Designing a minibinder against glucose-inhibited division protein B

The target was glucose-inhibited division protein B from Actinomycetota, possibly just one domain of it: MKPADHPGLRRIFGEAQKIGALGSAPLSEIIEHAATFAEALPDGVTSCVDLGSGAGVPGLVIAIIRPEIQMTLIDRRAKRTDTLQRSVLSLGIQDQVEVVCGDVEVLRHQERFTHSFDAACSRGFGPPLHTLRWAVSLVRLGGYVVVSEPPPGSPDRWVDVDLGSLGVSDPTRLGPVALFHVEHF

The starting binder had 68 residues: MTVDFDLDDVDSEAFWEAAMDAEDVEEFKALYRAQGVTDPELLEGLGREFDDYEKIEEELEQYAAANQ

Folding the sequences together gives this model.
């Protein structure tokens, strides 16, 4: 079954669109884009944090496609995390997915979060350098970060960035996402 | 008005932090209206792409280019 045809995901995201918790782009576009995050995560990843998860994109889609990955979905708005928790229960994946209401700037300094995940991902957390710095602070040495990229043919937004100072490799472009390897702190 | 807001006001780190905090599309659009964004086609595009930073950036950049 293609991820975009998954009835649970379509139900949850369709309801999110009805109440304005998710933008009005076609559901298949949203789900297919989110699926590219799951495909980009290396086979050895067993824990992943979704920064600014919102309605659960990409985090809930990753959890469905990659049932071996323990997902943590972070958003600082309680109304959003309450809805996320209901979505997790509706999908029956409560043993795989933890929802955390909190500010990533605060959480990333707590022992259970600091450098504690195999991977981090984000689709809409903010400016790319800011997002990357926050993501690296949550990922273990040797782990990965996956972020969305602008459409193909856009200028390489990483060419003038000192990625080494952030502790990451040059990115690998995998369709609409970029994969970074965390090499040092 | 074709340009009734400063792009720098909605492309700043401070604004984006507030925008990331929006609970829904209506709150998200209201943050842009507060900065003077009045073009209904731009507001609808921003609402369509809510929670997708890259597409929001693209909407704003295309609007700015068309009104330069």
């Amino acid at each position: 079954m293609k991820p975009a045809d998954h009835p649970g995901l379509r139900r949850i995201f369709g309801e999110a669109q009805k109440i304005g918790a998710l933008g009005s782009a076609p559901l298949s576009e949203i789900i297919e884009h989110a699926a590219t995050f799951a495909e980009a995560l290396p086979d050895g990843v067993t824990s992943c944090v979704d920064l600014g998860s919102g309605a659960g994109v990409p985090g809930l889609v990753i959890a469905i496609i990659r049932p071996e990955i323990q997902m943590t979905l972070i958003d600082r708005r309680a109304k959003r995390t309450d809805t996320l928790q209901r979505s997790v229960l509706s999908l029956g994946i409560q043993d795989q997915v933890e929802v955390v209401c909190g500010d990533v700037e605060v959480l990333r300094h707590q022992e259970r979060f600091t450098h504690s995940f195999d991977a981090a991902c984000s689709r809409g957390f903010g400016p790319p350098l800011h997002t990357l710095r926050w993501a690296v602070s949550l990922v273990r040495l040797g782990g990965y970060v996956v972020v969305s990229e602008p459409p193909p043919g856009s200028p390489d937004r990483w060419v003038d960035v000192d990625l080494g100072s952030l502790g990451v490799s040059d990115p690998t472009r995998l369709g609409p996402v970029a994969l970074f390897h965390v090499e040092h702190f | 008005m074709t340009v009734d807001f400063d792009l720098d006001d909605v492309d700043s780190e401070a604004f984006w932090e507030a925008a990331m905090d929006a609970e829904d599309v209506e709150e998200f659009k209201a943050l842009y209206r507060a900065q003077g964004v009045t073009d209904p086609e731009l507001l609808e595009g921003l609402g369509r792409e809510f929670d997708d930073y890259e597409k929001i950036e693209e909407e704003l950049e295309q609007y700015a280019a068309a009104n330069q």

The site consisted mostly of target loops. It included a stretch from Gly20 to Ala25, a basic patch of Arg76, Arg77, Lys79 and Arg80, a segment from Arg123 to His130, and another from Ser148 to Arg157. The acidic binder met these with its second through fifth helices and connecting loops. Every structure and binding outcome here came from computation, not experiment. Each mutant was compared with the parent sequence, meaning the best design up to then.

Mutant 1. With Glu23Lys and Val25Leu, computed binding went down sharply. Binder Glu23 had formed a salt bridge with target Arg77 and lain against Lys79, while binder Val25 had rested on target Gly20. Putting lysine beside a basic patch probably caused repulsion, but the model could not place this mutant reliably, so its contacts were unknown.

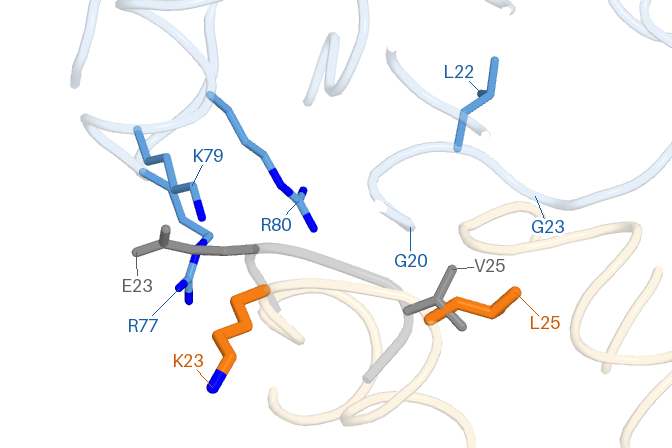
Glu23Lys and Val25Leu near target Gly20, Arg77 and Lys79, with old side chains gray, new ones orange and target residues blue. Dashes in these pictures mark polar contacts in a single prediction; the text follows the consensus of the predictions, so the two can differ.

Mutant 2. Val25Leu with Glu58Met was predicted to bind worse. In the binder's third helix, Leu25 kept valine's backbone hydrogen bond and packing with target Gly20. In the fifth, Met58 settled against target Pro151, which glutamate had only grazed. Contacts shifted elsewhere too, with binder Met20 leaving target Phe125, and neither replacement could be singled out.

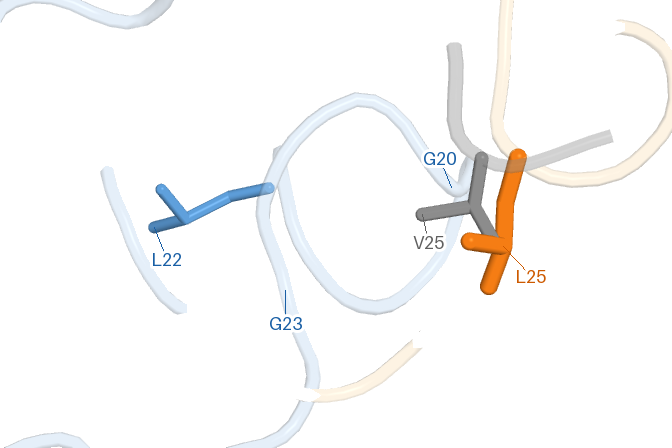
Val25Leu beside target Gly20, Leu22 and Gly23.

Mutant 3. Met20Leu and Glu27Gln left computed binding about unchanged. Leu20, in the binder's second helix, kept the contact with target Phe125 and added Gly126. Gln27 gave up the salt bridge to target Arg77, but binder Asp51 formed one with that arginine, which may have compensated.

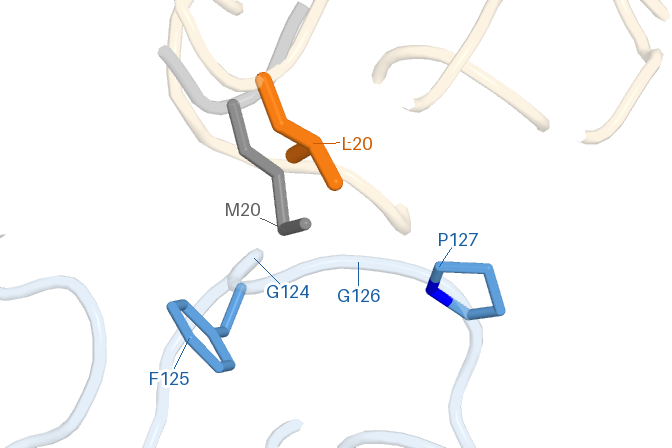
Met20Leu beside target Phe125 and Gly126.

Mutant 4. Computed binding went up with Val25Ile and Glu54Ala. Binder Ile25 retained the hold on target Gly20 and also reached Gly23; glycines leave backbone exposed for a branched side chain to cover. Binder Ala54 still fitted against target Ser148, Glu149 and Pro150, although the salt bridge to Arg157 was gone. Removing a carboxylate from this snug spot may have been worth more than that bridge. Both replacements entered the parent sequence, with the credit undivided.

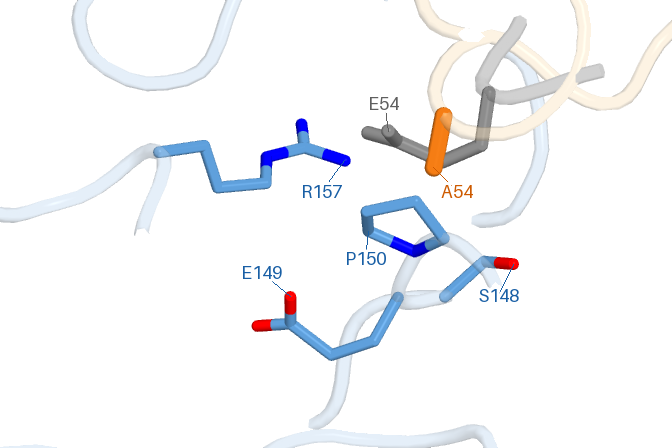
Glu54Ala beside target Ser148, Glu149, Pro150 and Arg157.

Mutant 5. Asp8Glu with Glu57Ala was predicted to bind about as well as the parent sequence. Position 8, in the binder's first helix, had no lasting target contact with either acid. Binder Glu57 had only brushed target Arg157, so alanine apparently had little to lose.

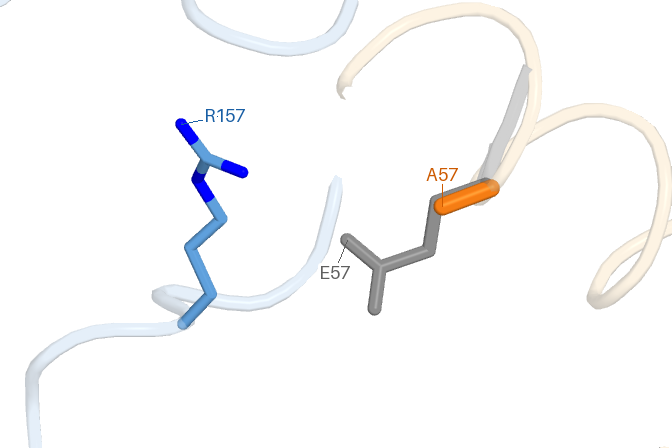
Glu57Ala near target Arg157.

Mutant 6. Asp11Thr and Met20Gln made no real difference to computed binding. Binder Thr11 came just within reach of target Pro127, whereas aspartate had made no stable contact. Binder Gln20 lost methionine's packing on target Phe125 but preserved a backbone hydrogen bond to Arg80, suggesting that the side chain mattered little here.

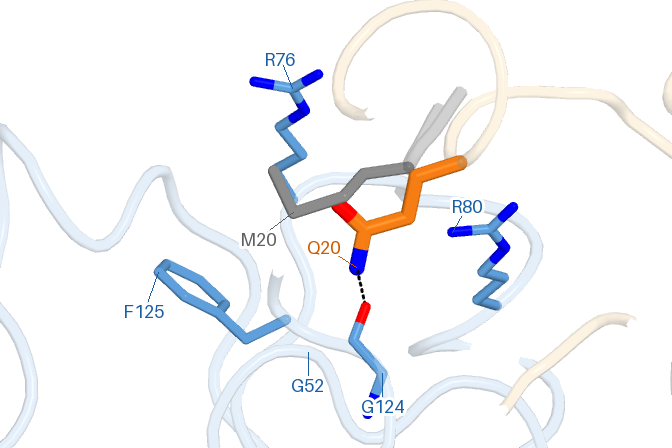
Met20Gln near target Arg80 and Phe125.

Mutant 7. Asp11Thr with Asp51Gly was predicted to bind far better. Thr11 again only skimmed target Pro127. Binder loop residue 51, which had lost its starting salt bridge to Arg80 in mutant 4, made the same backbone hydrogen bond with target Gly124 before and after. Since Thr11 had brought no gain in mutant 6, glycine was the likelier cause. The contacts did not explain the size of the effect, but shedding an unpaired charge or freeing the loop's backbone could have helped. Both replacements were carried forward.

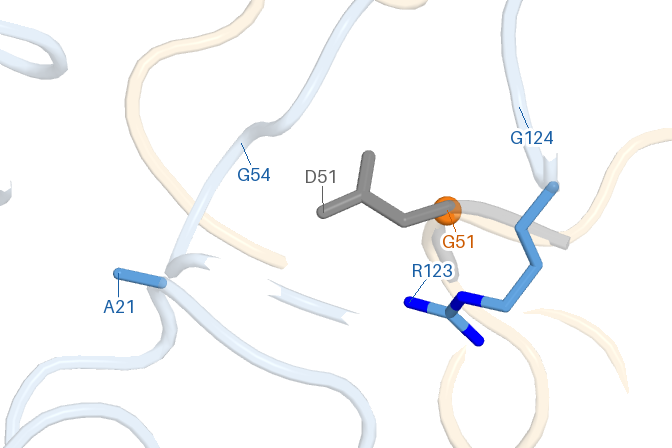
Asp51Gly beside target Arg123 and Gly124.

Mutant 8. Glu23Trp and Ile25Gln sent computed binding down. Binder Trp23 lay against target Lys79 and Arg80, but could not supply glutamate's salt bridge to Lys79. Binder Gln25 gained a hydrogen bond to the backbone of target Leu22 and lost the contact with Gly23. The new interactions seemed a poor trade for a charge pair and nonpolar packing.

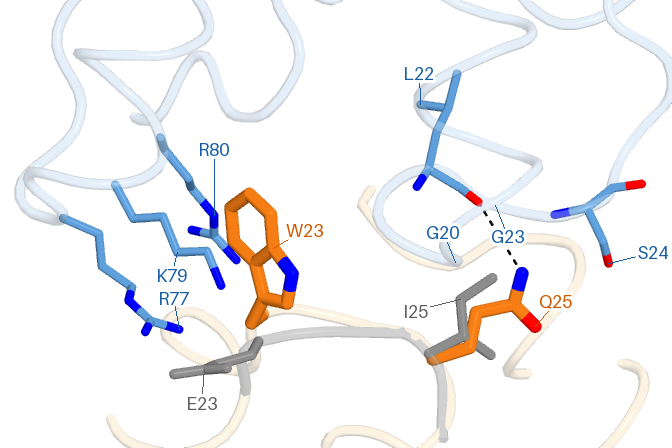
Ile25Gln and Glu23Trp near target Gly20, Leu22, Gly23, Lys79 and Arg80.

Mutant 9. Ala54Leu with Glu57Pro was predicted to bind far worse. Leu54 kept alanine's target neighbors and reached Arg157, while Pro57 lost a salt bridge that Glu57 made to that arginine in this parent sequence. Proline may have distorted the binder's fifth helix, and leucine may have crowded the site. Farther away, binder Trp16 lost its grip on target Gly124.

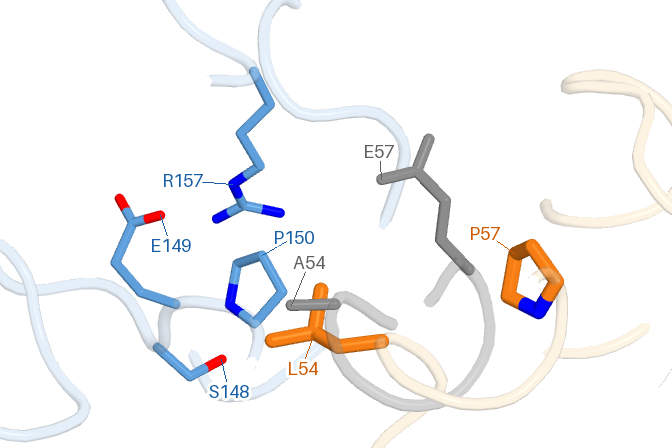
Ala54Leu and Glu57Pro near target Ser148, Glu149, Pro150 and Arg157.

Mutant 10. Computed binding dropped steeply with Arg48Lys and Phe50Thr. Lys48, in the binder's fourth helix, stayed on target Ala25 but lost arginine's backbone hydrogen bond with Ser24 and salt bridge with Glu29. Binder Phe50 had covered target Ala21, Leu22 and Gly23, whereas threonine made only glancing contact with Gly23 and Arg123. Both replacements thus loosened contacts with the same target loop.

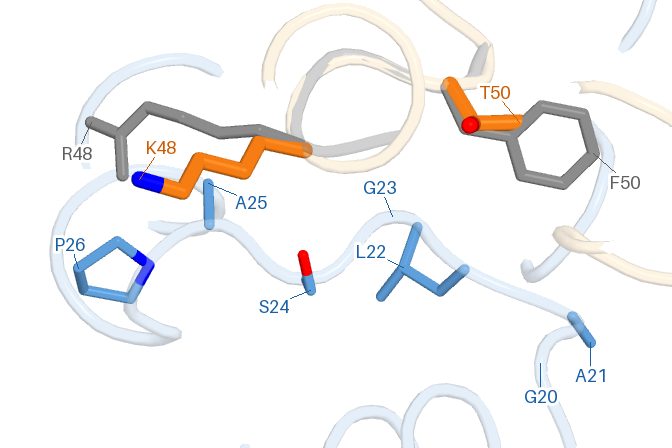
Arg48Lys and Phe50Thr along the target loop from Gly20 to Pro26.

Mutant 11. With Glu13Ala and Glu17Asp, both in the binder's second helix, computed binding held level. Ala13 stayed against target Pro127 but lost the packing and hydrogen bond with His130. Asp17 kept a backbone hydrogen bond to target Arg76 and added a salt bridge to it. The effects may have cancelled, or both may have been small.

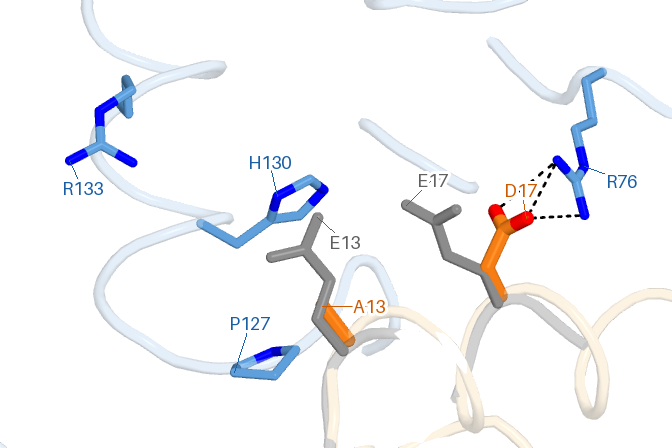
Glu13Ala and Glu17Asp near target Arg76, Pro127 and His130.

Mutant 12. Asp21Glu with Glu58Gln was predicted to bind neither better nor worse. Binder Glu21 preserved the salt bridges to target Arg76 and Arg77 and made further contact with Arg77. Binder Gln58, like glutamate, lay on target Pro150 and Pro151 and hydrogen-bonded to Ser154. These conservative replacements kept the existing interactions, consistent with the flat result.

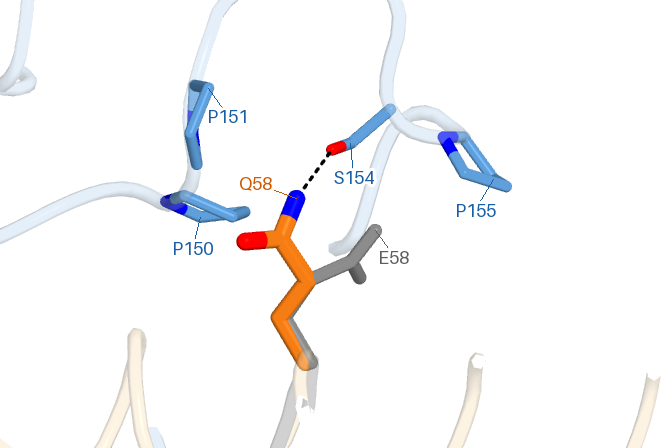
Glu58Gln beside target Pro150, Pro151 and Ser154.

Mutant 13. Glu13Thr and Glu58Ala raised computed binding. Binder Thr13 remained against target Pro127 and His130, without the hydrogen bond. Binder Ala58 kept only Pro151, giving up Pro150 and Ser154. Lost contacts could not account for a gain, though short, uncharged side chains may have been cheaper to bury beside prolines than glutamates. The pair joined the parent sequence.

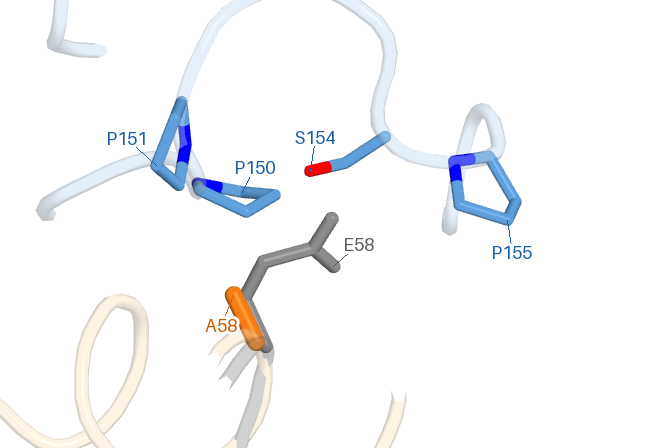
Glu58Ala near target Pro150, Pro151 and Ser154.

Mutant 14. Ala22Ser with Asp24Tyr was predicted to bind much worse. In the loop after the binder's second helix, Ala22 had made a backbone hydrogen bond to target Arg80, and Asp24 had sat against target Gly20. A bulky tyrosine might have disrupted this turn, but no dependable binding arrangement emerged, leaving the cause uncertain.

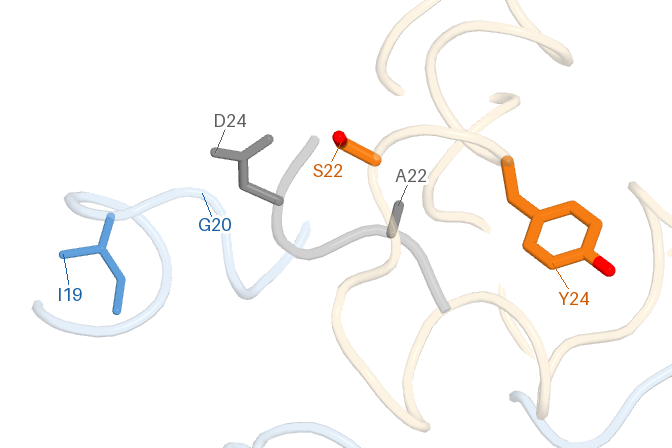
Asp24Tyr and Ala22Ser near target Ile19 and Gly20, with the mutant laid onto the parent sequence's pose.

Mutant 15. Ala22Val and Ala54Glu lowered computed binding by a large margin. Binder Val22 kept the backbone hydrogen bond to target Arg80. Binder Glu54 regained its salt bridge to target Arg157 and hydrogen-bonded to Ser148 and the Gly124 backbone. However, binder Gly51 and Asp52 lost their own bonds to Gly124 and Ser148, respectively, so glutamate appeared to displace its neighbors. That agreed with mutant 4, although Val22 could also have contributed.

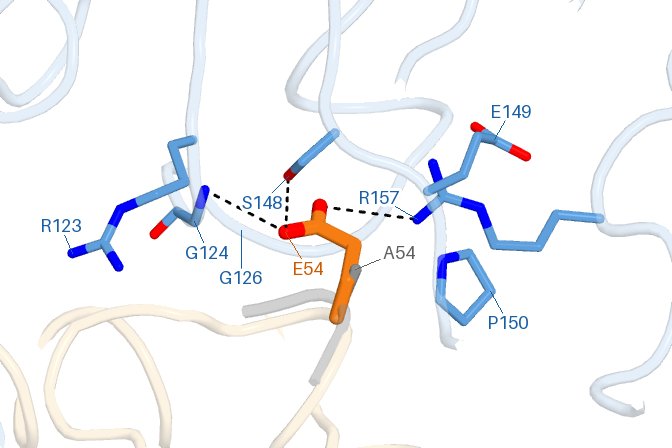
Ala54Glu among target Gly124, Ser148, Glu149, Pro150 and Arg157.

Mutant 16. For Glu44Tyr with Gly51Glu, computed binding fell a long way. Glu44, in the binder's fourth helix, had made no persistent target contact, while Gly51 had bonded to target Gly124 backbone to backbone. The modelled complex was too uncertain to interpret. An acid at 51 plausibly undid the benefit seen in mutant 7, but tyrosine could not be cleared.

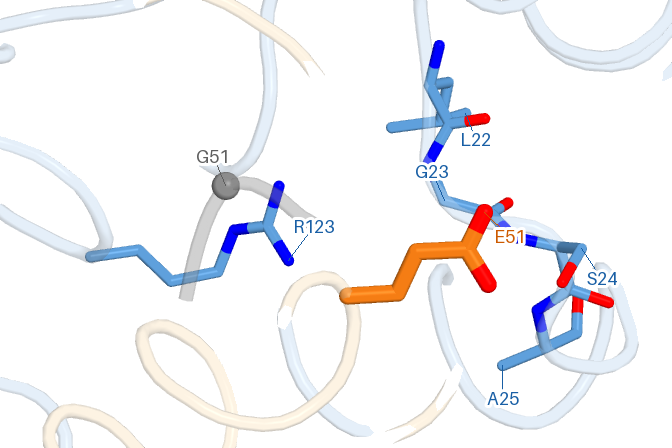
Gly51Glu near target Leu22 to Ala25 and Arg123, with the mutant laid onto the parent sequence's pose.

Mutant 17. Met20Leu with Phe50Ser was predicted to bind worse. Binder Leu20 kept the backbone hydrogen bond to target Arg80. Binder Ser50 lost the ring's packing on target Ala21, Leu22 and Gly23, and neighboring Gly51 lost its bond to target Gly124. As Leu20 had been tolerated in mutant 3, the missing ring was the likelier cause.

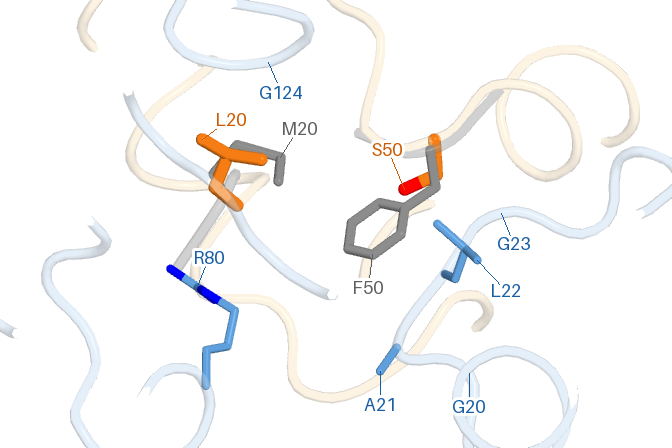
Phe50Ser and Met20Leu near target Ala21, Leu22, Gly23, Arg80 and Gly124.

The best design overall was mutant 13, which carried Asp11Thr, Glu13Thr, Val25Ile, Asp51Gly, Glu54Ala and Glu58Ala. It was predicted to bind far better than the start, with a confidently modelled interface.

Its sequence was: MTVDFDLDDVTSTAFWEAAMDAEDIEEFKALYRAQGVTDPELLEGLGREFGDYAKIEAELEQYAAANQ

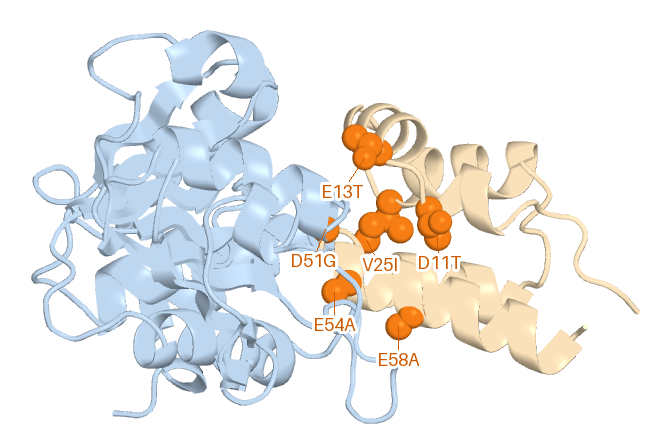
The final complex, with the target pale blue, the binder pale orange and side chains that differ from the start shown as orange spheres.

The predictions favored close backbone contact with the target's loops, with charge placed selectively, although paired replacements made each preference an inference. Against target Gly20 to Ala25, they favored binder Ile25, an aromatic ring at 50, and Arg48, which also paired with target Glu29. Facing the basic patch, they favored keeping acids at binder 21 and 23. Binder Trp16 and Tyr53 covered parts of target Gly124 to Pro128, but were never varied.

Elsewhere the preferred binder side chains were small and uncharged: glycine at 51 beside target Gly124, alanine at 54 and 58 against Ser148 to Pro151, and threonine at 13 against Pro127 and His130. Binder position 20 appeared tolerant. The predictions argued against lysine or tryptophan at 23, small polar residues at 50, acids at 51, long side chains at 54, proline at 57 and disturbing the turn from 22 to 24. Extra contacts were no guarantee of better computed binding, especially when they displaced existing ones.